# Replacements in a minibinder for an archaeal BlaI/MecI/CopY family regulator

The target is an archaeal transcriptional regulator of the BlaI/MecI/CopY family, or possibly one domain of it.

Target sequence: MDYRRLEGDEAVDHILQVLREAGRPLTTKEVQEETEKRRVQCPDSTVVFLNRLRRKGVIEGERSRERRGWVWWVQP

Its binding site spans a loop from Gln41 to Ser45, the helix that follows, and a strand region from Glu62 to Trp70, along with residues such as Arg5 and Gln32. The binder has 79 residues and meets this surface with three strands and nearby loops.

Starting binder: DLNTEDYEFYVESEWDYNKNRWVYALTGLRKGAPDRYLISVLLYQENGKLFAIDSEYSKKDIEKMIKAAQEQGPLPPNQ

Structure prediction before any mutation:
């Protein structure tokens, strides 16, 4: 069985749920891993989709020297 | 002009199953500036070459960033 490709609001809701349940900032890889566990795929590559949501103000994201890449979260 | 020697580059990569291409998140961290992150570019690979996704940087600056990151090692060379 192939992974189900998410689109539109369902994809946004998936990301929001992942970040809320984590309770801490996640790297792009950690978001990707959680997405794979749920047997779904983002509409684009994970980092491209997350950056789109960040630019729209849906989620927060920042580059981290410590994590050597992007970290993502939702406002409390 | 962008002085890429001031930056250490890091790359996150992912295969994009929707478009069947490699995507790279290029991060440039300015040496000696721990609280500042000055470069962020998303790239995709097509026909052995790297192209920017929705970048605010000029093509010239993007080419400099790609070349520097390839020389430092995190990005693959052009084909």
């Amino acid at each position: 069985m192939d992974y189900r490709r998410l689109e539109g609001d369902e994809a946004v809701d998936h990301i929001l749920q992942v970040l809320r349940e984590a309770g801490r900032p996640l790297t792009t890889k950690e978001v990707q891993e959680e997405t794979e566990k749920r047997r779904v795929q983002c509409p684009d590559s994970t980092v491209v989709f997350l950056n789109r949501l960040r630019r729209k103000g849906v989620i927060e994201g920042e580059r981290s020297r410590e994590r050597r890449g992007w970290v993502w979260w939702v406002q409390p | 002009d962008l002085n890429t020697e001031d930056y250490e580059f890091y790359v996150e990569s992912e295969w994009d199953y929707n478009k069947n291409r490699w995507v790279y998140a290029l991060t440039g961290l300015r040496k000696g500036a721990p609280d500042r992150y000055l470069i962020s570019v998303l790239l995709y690979q097509e026909n052995g070459k790297l192209f920017a996704i929705d970048s605010e940087y000029s093509k010239k600056d993007i080419e400099k960033m790609i070349k520097a990151a390839q020389e430092q090692g995190p990005l693959p060379p052009n084909q």

Every structure and outcome here is computed, and none comes from a measurement. Each step alters the working design, meaning the best so far, and is compared with it. Below, residues belong to the binder unless marked as the target's.

## Asp16Leu and Ala33Ser

Problem: Asp16 rests on target Ser45, near the like charge of target Asp44. The Ala33 backbone hydrogen-bonds to target Arg65. Do the replacements predict a stronger binder, a weaker one, or no change?

Solution: A much weaker predicted binder, with no reliable placement on the target. Removing a possible charge repulsion is not enough, and the contacts do not explain the loss.

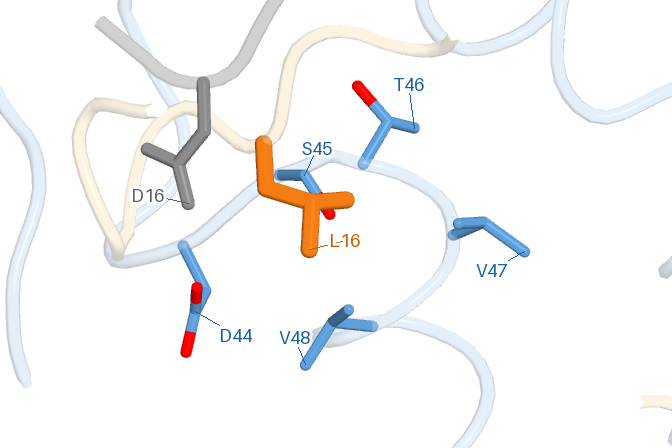
Asp16Leu is overlaid on the earlier pose near target Asp44 and Ser45, with the old side chain gray, the new one orange and target residues blue. Here and below, any dashes link polar atoms that lie close in one sampled model; the description keeps to bonds found in a majority of the models.

## Tyr10Leu and Ile53Tyr

Problem: Tyr10 lies against target Arg68, and Ile53 grazes target Val48. Does replacing them raise predicted binding?

Solution: It doesn't; it lowers it. The binder sits differently, with Tyr53 against target Val48 and Leu10 lacking a steady partner. The aromatic ring at position 10 may suit arginine's flat charged group.

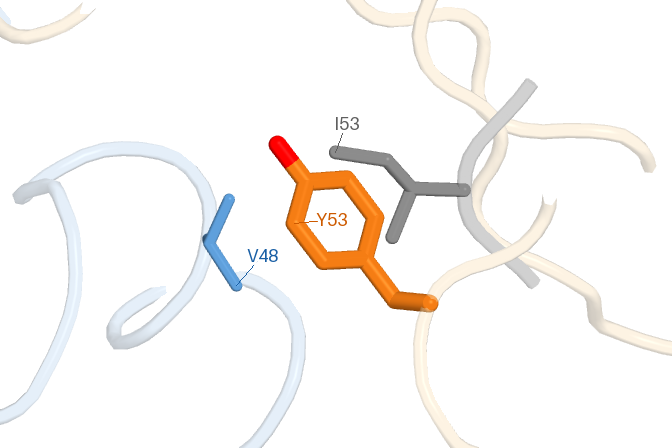
Ile53Tyr is shown beside target Val48.

## Glu14Asn and Arg30Lys

Problem: Glu14, in the first strand, touches target Gln32 and Ser45 and hydrogen-bonds to the backbone and side chain of target Thr46. The Arg30 backbone bonds to target Arg65. Is binding predicted to be better with these replacements?

Solution: No, far worse, and no dependable pose emerges. Shorter, neutral asparagine probably cannot reproduce glutamate's hydrogen bonds, though this step does not separate the replacements.

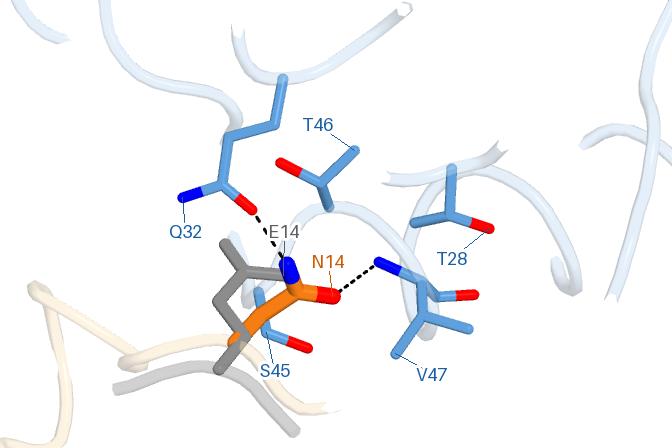
Glu14Asn is shown near target Gln32, Ser45 and Thr46.

## Tyr10Glu and Pro34Trp

Problem: Tyr10 leans on target Arg68, while Pro34, in a loop, brushes target Arg65. Is the expected result stronger binding, weaker binding, or no change?

Solution: Weaker expected binding, with an uncertain pose. An opposite charge may be no substitute for a ring beside target Arg68, or losing proline may loosen the loop.

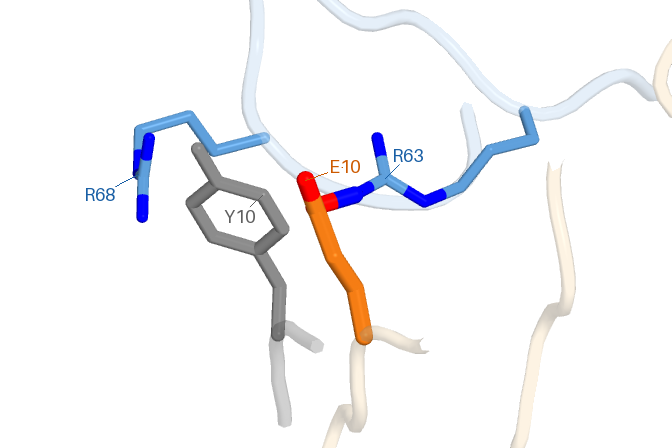
Tyr10Glu is shown with target Arg63 and Arg68.

## Glu14Asn and Tyr37Asp

Problem: Glu14 hydrogen-bonds to target Thr46, whereas loop residue Tyr37 has no lasting target contact. Does this pair raise modelled binding?

Solution: It doesn't; it lowers it sharply, leaving no trustworthy pose. Another loss involving Glu14Asn points toward the glutamate, although Tyr37 could matter to the fold.

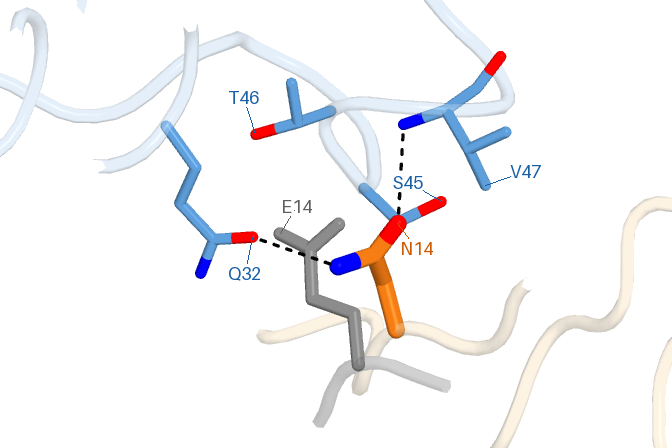
Glu14Asn appears beside target Ser45, Thr46 and Val47.

## Ala25Glu and Leu42Phe

Problem: Ala25, in the second strand, meets target Val47. Leu42, in the third, nestles against target Val47, Val48 and Asn51. Is the variant predicted to bind better?

Solution: No, far worse, and its placement is unresolved. This largely nonpolar patch probably has trouble accepting a buried charge, a bulkier ring, or both.

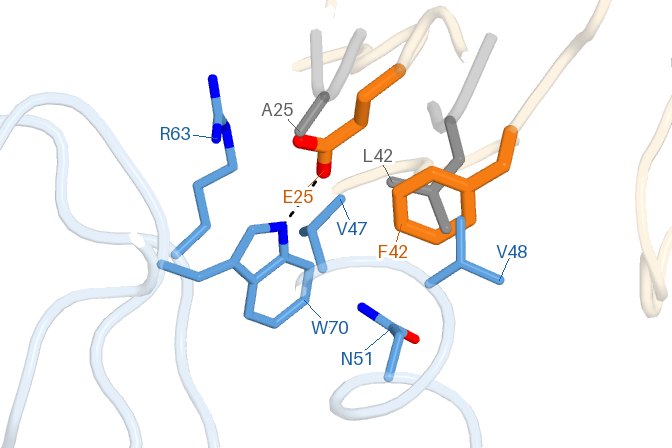
Leu42Phe and Ala25Glu are shown near target Val47, Val48 and Asn51.

## Arg30Lys and Leu38Ser

Problem: Arg30 bonds through its backbone to target Arg65, and loop residue Leu38 has no steady hold on the target. Is the predicted binder stronger, weaker, or unchanged?

Solution: Much stronger in the prediction, so both replacements enter the working design. Lys30 keeps the backbone bond, while Ser38 touches and hydrogen-bonds to target Arg63. Asp35 now meets target Ser64 and Arg65, bonding to the latter's backbone. A small polar serine plausibly lets the loop settle closer, though neither replacement is tested alone.

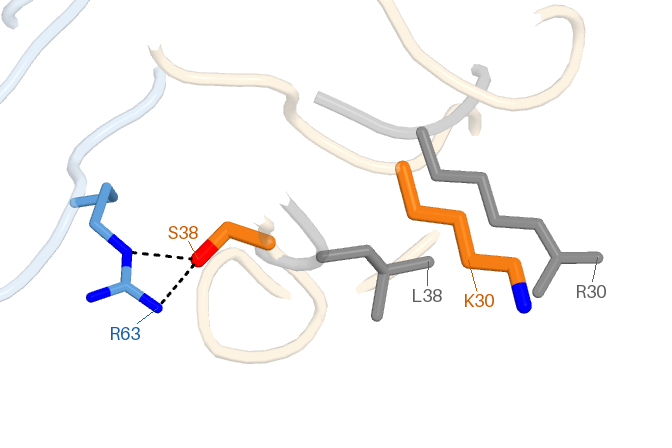
Leu38Ser and Arg30Lys are shown with target Arg63.

## Asn18Tyr and Ser38Asp

Problem: Loop residue Asn18 hydrogen-bonds to target Arg5 and the backbone of target Cys42 and Pro43. Ser38 bonds to target Arg63. Does replacing both raise computed binding?

Solution: It doesn't; it lowers it greatly. Tyr18 lies against target Arg5 and Cys42 through Asp44 without hydrogen bonds. Asp38 loses target Arg63 despite their opposite charges, and Asp35 loses part of its hold. Well-placed hydrogen bonds seem to matter more here than bulk or charge.

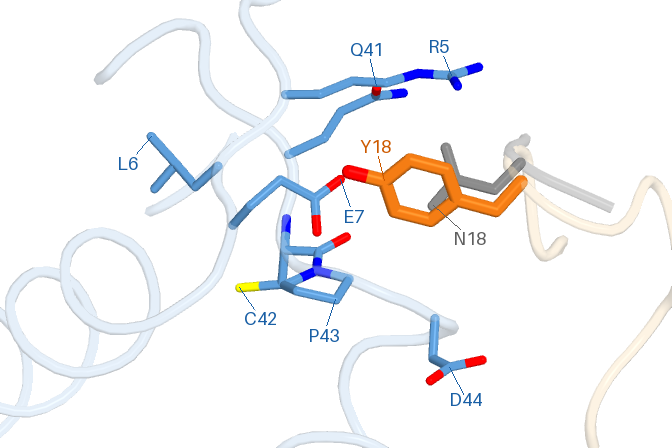
Asn18Tyr is shown among target Arg5, Cys42, Pro43 and Asp44.

## Glu14Lys and Ser38Glu

Problem: Glu14 bonds to target Thr46, and Ser38 to target Arg63. Is the binder expected to bind better with these replacements?

Solution: No, far worse, with no credible pose. Lysine cannot accept hydrogen bonds as glutamate does, and Glu38 may be too long for serine's place.

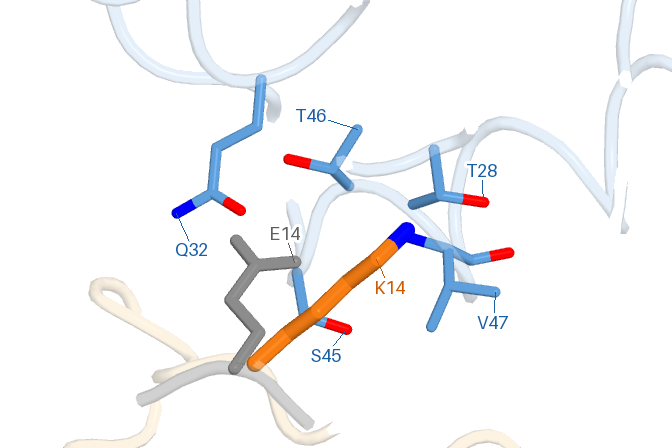
Glu14Lys is overlaid on the earlier pose near target Gln32 and Thr46.

## Tyr17Val and Leu29Phe

Problem: Loop residue Tyr17 skims target Gln41, and Leu29, in the second strand, rests on target Arg65. Is modelled binding stronger, weaker, or unchanged?

Solution: Stronger in the model, and both replacements join the working design. Val17 still only skims target Gln41, but Phe29 spreads across target Arg63, Ser64 and Arg65. Asp54 also gains a salt bridge to target Arg52. The broad ring is a likely contributor, although its effect is not isolated.

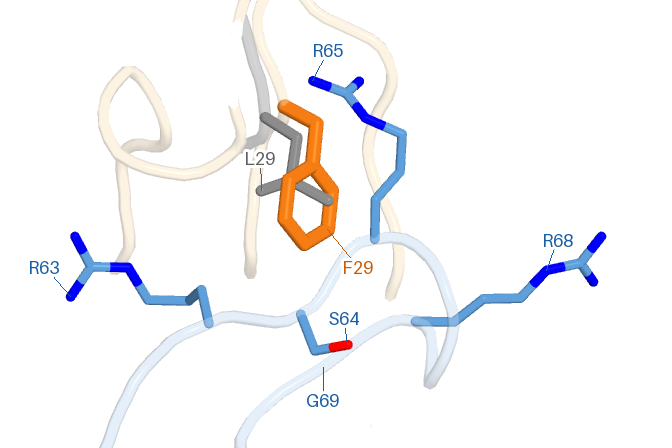
Leu29Phe is shown beside target Arg63, Ser64 and Arg65.

## Glu14His and Asp16Gln

Problem: Glu14 bonds to target Thr46, while Asp16 sits on target Ser45 near target Asp44. Does replacing both acids raise predicted binding?

Solution: It doesn't; it lowers it steeply, and the pose becomes unreliable. Any relief from repulsion is apparently outweighed, perhaps because histidine cannot mimic glutamate's carboxylate.

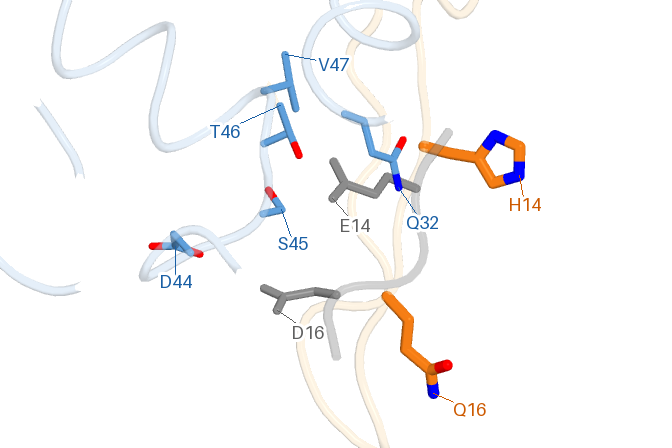
Glu14His and Asp16Gln are overlaid on the earlier pose near target Asp44, Ser45 and Thr46.

## Ser38Arg and Asp54Gln

Problem: Ser38 bonds to target Arg63. Loop residue Asp54 forms a salt bridge with target Arg52 and bonds through its backbone to target Arg55. Is predicted binding better after replacing them?

Solution: No, worse. Arg38 forms a salt bridge with target Glu62 and backbone-mediated bonds with target Arg63, but Gln54 merely brushes target Arg55. Asp35 also loses target Ser64 and its bond to the target Arg65 backbone. These losses may outweigh the new contacts.

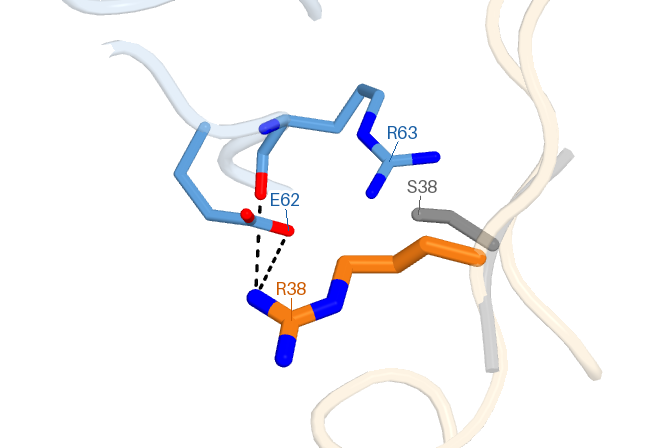
Ser38Arg is shown with target Glu62 and Arg63.

## Glu14Asn and Asn18Asp

Problem: Glu14 bonds to target Thr46, and Asn18 to target Arg5 and the target Cys42 backbone. Is the computed binder stronger, weaker, or unchanged?

Solution: Weaker, as computed. Asn14 bonds to the target Val47 backbone instead. Asp18 pairs with target Arg5 but sits near the like charge of target Asp44, and Asp54 loses target Arg52 and Arg55. The new salt bridge seems insufficient compensation.

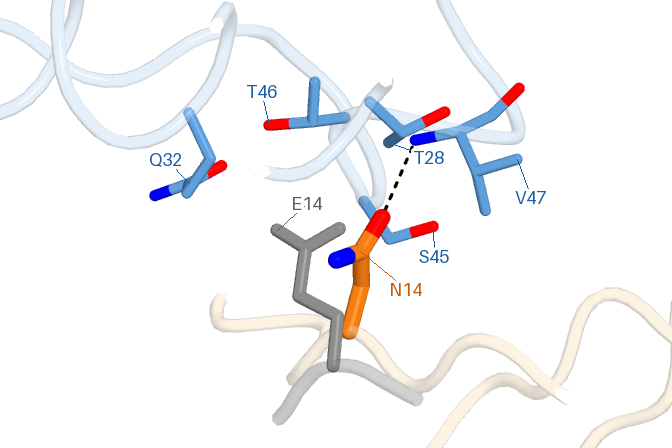
Glu14Asn is shown near target Thr46 and Val47.

## Glu14Val and Phe29His

Problem: Glu14 bonds to target Thr46, and Phe29 covers target Arg63 through Arg65. Do the replacements raise expected binding?

Solution: They don't; they lower it greatly. His29 keeps the same neighbours, but Val14 only leans on target Val47. The links from Asn18 to target Arg5 and from Asp54 to target Arg52 disappear. Valine's nonpolar side chain, which cannot hydrogen-bond, is the likelier cause.

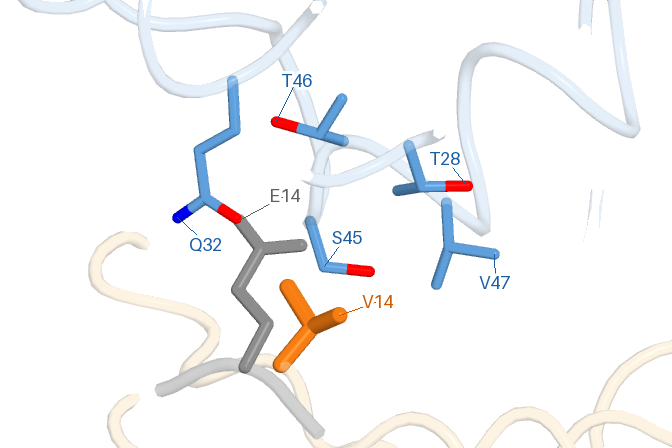
Glu14Val is shown beside target Thr46 and Val47.

## Glu14Asn and Val17Phe

Problem: Glu14 reaches target Gln32, Ser45 and Thr46, while Val17 hardly meets target Gln41. Is this variant predicted to bind better?

Solution: No, worse. Phe17 contacts target Met1 and Gln41, and Asn14 bonds to the backbone of target Thr46 and Val47. Asparagine appears too short to keep the target Thr46 side-chain bond or reach target Gln32.

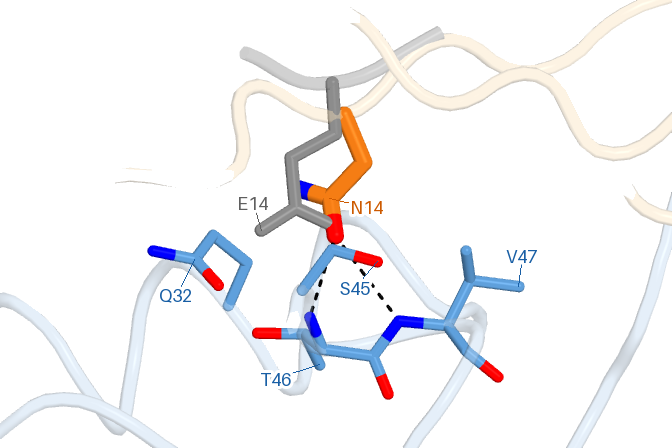
Glu14Asn appears with target Gln32, Thr46 and Val47.

## Leu42Arg and Asp54Pro

Problem: Leu42 sits against target Val47, Val48 and Asn51, and Asp54 holds target Arg52 and Arg55. Is predicted binding stronger, weaker, or unchanged?

Solution: Much weaker predicted binding, without a reliable pose. Arginine probably suits the valines poorly, while proline removes the acid and may distort the loop.

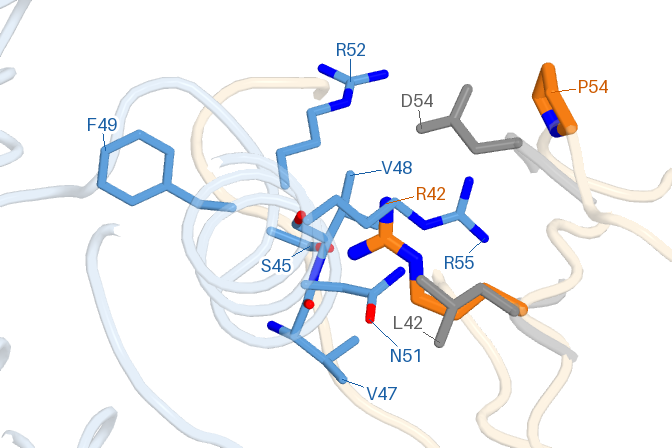
Leu42Arg and Asp54Pro are overlaid on the earlier pose near target Val47, Val48, Arg52 and Arg55.

## Lys19Ser and Leu42Lys

Problem: Loop residue Lys19 forms a salt bridge with target Asp44, and Leu42 covers target Val47 and Val48. Does this pair raise modelled binding?

Solution: It doesn't; it lowers it sharply, and the binder cannot be placed with confidence. Losing the salt bridge and burying a charge could both contribute.

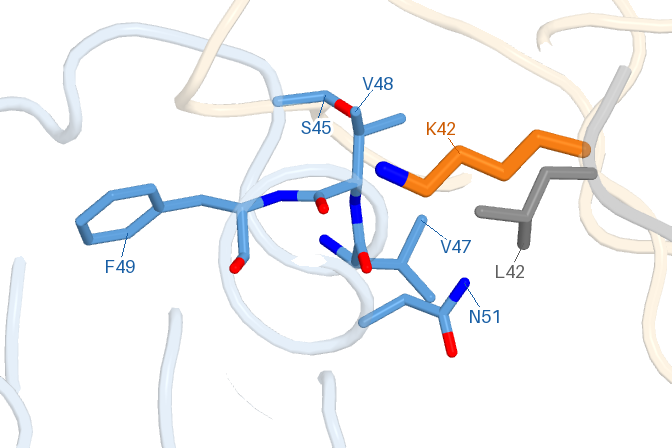
Leu42Lys is overlaid on the earlier pose near target Val47, Val48 and Asn51.

## Val23Tyr and Leu42Tyr

Problem: Val23, in the second strand, touches target Ser45, and Leu42 meets target Val47, Val48 and Asn51. Is binding predicted to be better with two tyrosines?

Solution: No, far worse. Tyr23 still touches target Ser45, and Tyr42 keeps the valine contacts while hydrogen-bonding to target Asn51 and Trp70. Other contacts form too, but Asp16 leaves target Ser45 and Asn18 loses its bond to target Arg5. The large rings may push the interface out of its closer fit.

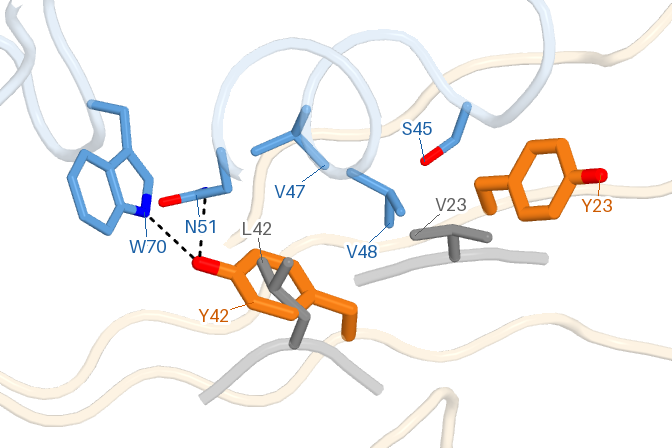
Leu42Tyr and Val23Tyr are shown near target Ser45, Val47, Asn51 and Trp70.

## The resulting design

The best design in the series carries Tyr17Val, Leu29Phe, Arg30Lys and Leu38Ser. Its predicted binding is far better than the starting binder's, and its interface is modelled with confidence.

Final binder: DLNTEDYEFYVESEWDVNKNRWVYALTGFKKGAPDRYSISVLLYQENGKLFAIDSEYSKKDIEKMIKAAQEQGPLPPNQ

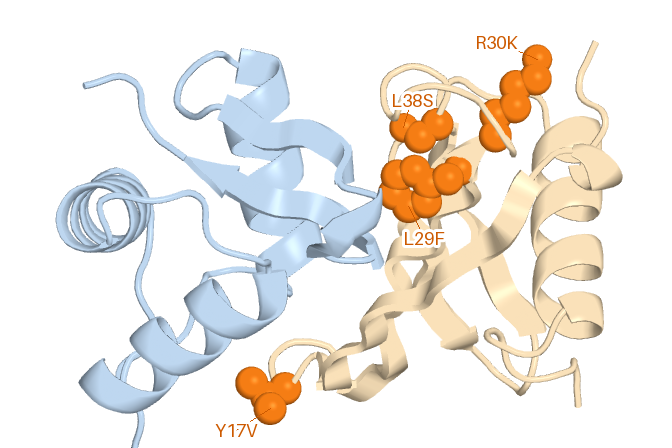
The whole complex is shown with the target pale blue, the binder pale orange and the side chains that differ from the start as orange spheres.

## What does this target want from a binder?

At the target helix, the predictions favor Glu14, a long hydrogen-bond acceptor for target Thr46, and Leu42, a medium-sized nonpolar partner for target Val47 and Val48. Compact Val23 and Ala25 sit alongside. Every variant replacing Glu14 or Leu42 fares worse, although each carries a second replacement.

Along target Arg63 through Arg68, the favored design has rings at positions 10 and 29 and a small hydroxyl side chain at 38, supported by Asp35 and backbone bonds from Lys30 and Ala33. Elsewhere it keeps neutral, polar Asn18 by target Arg5, and salt bridges from Lys19 to target Asp44 and from Asp54 to target Arg52.

The predictions argue against charges or large rings at position 42, losing the carboxylate at 14, and charged side chains at 38. They also caution against adding contacts at the expense of existing hydrogen bonds.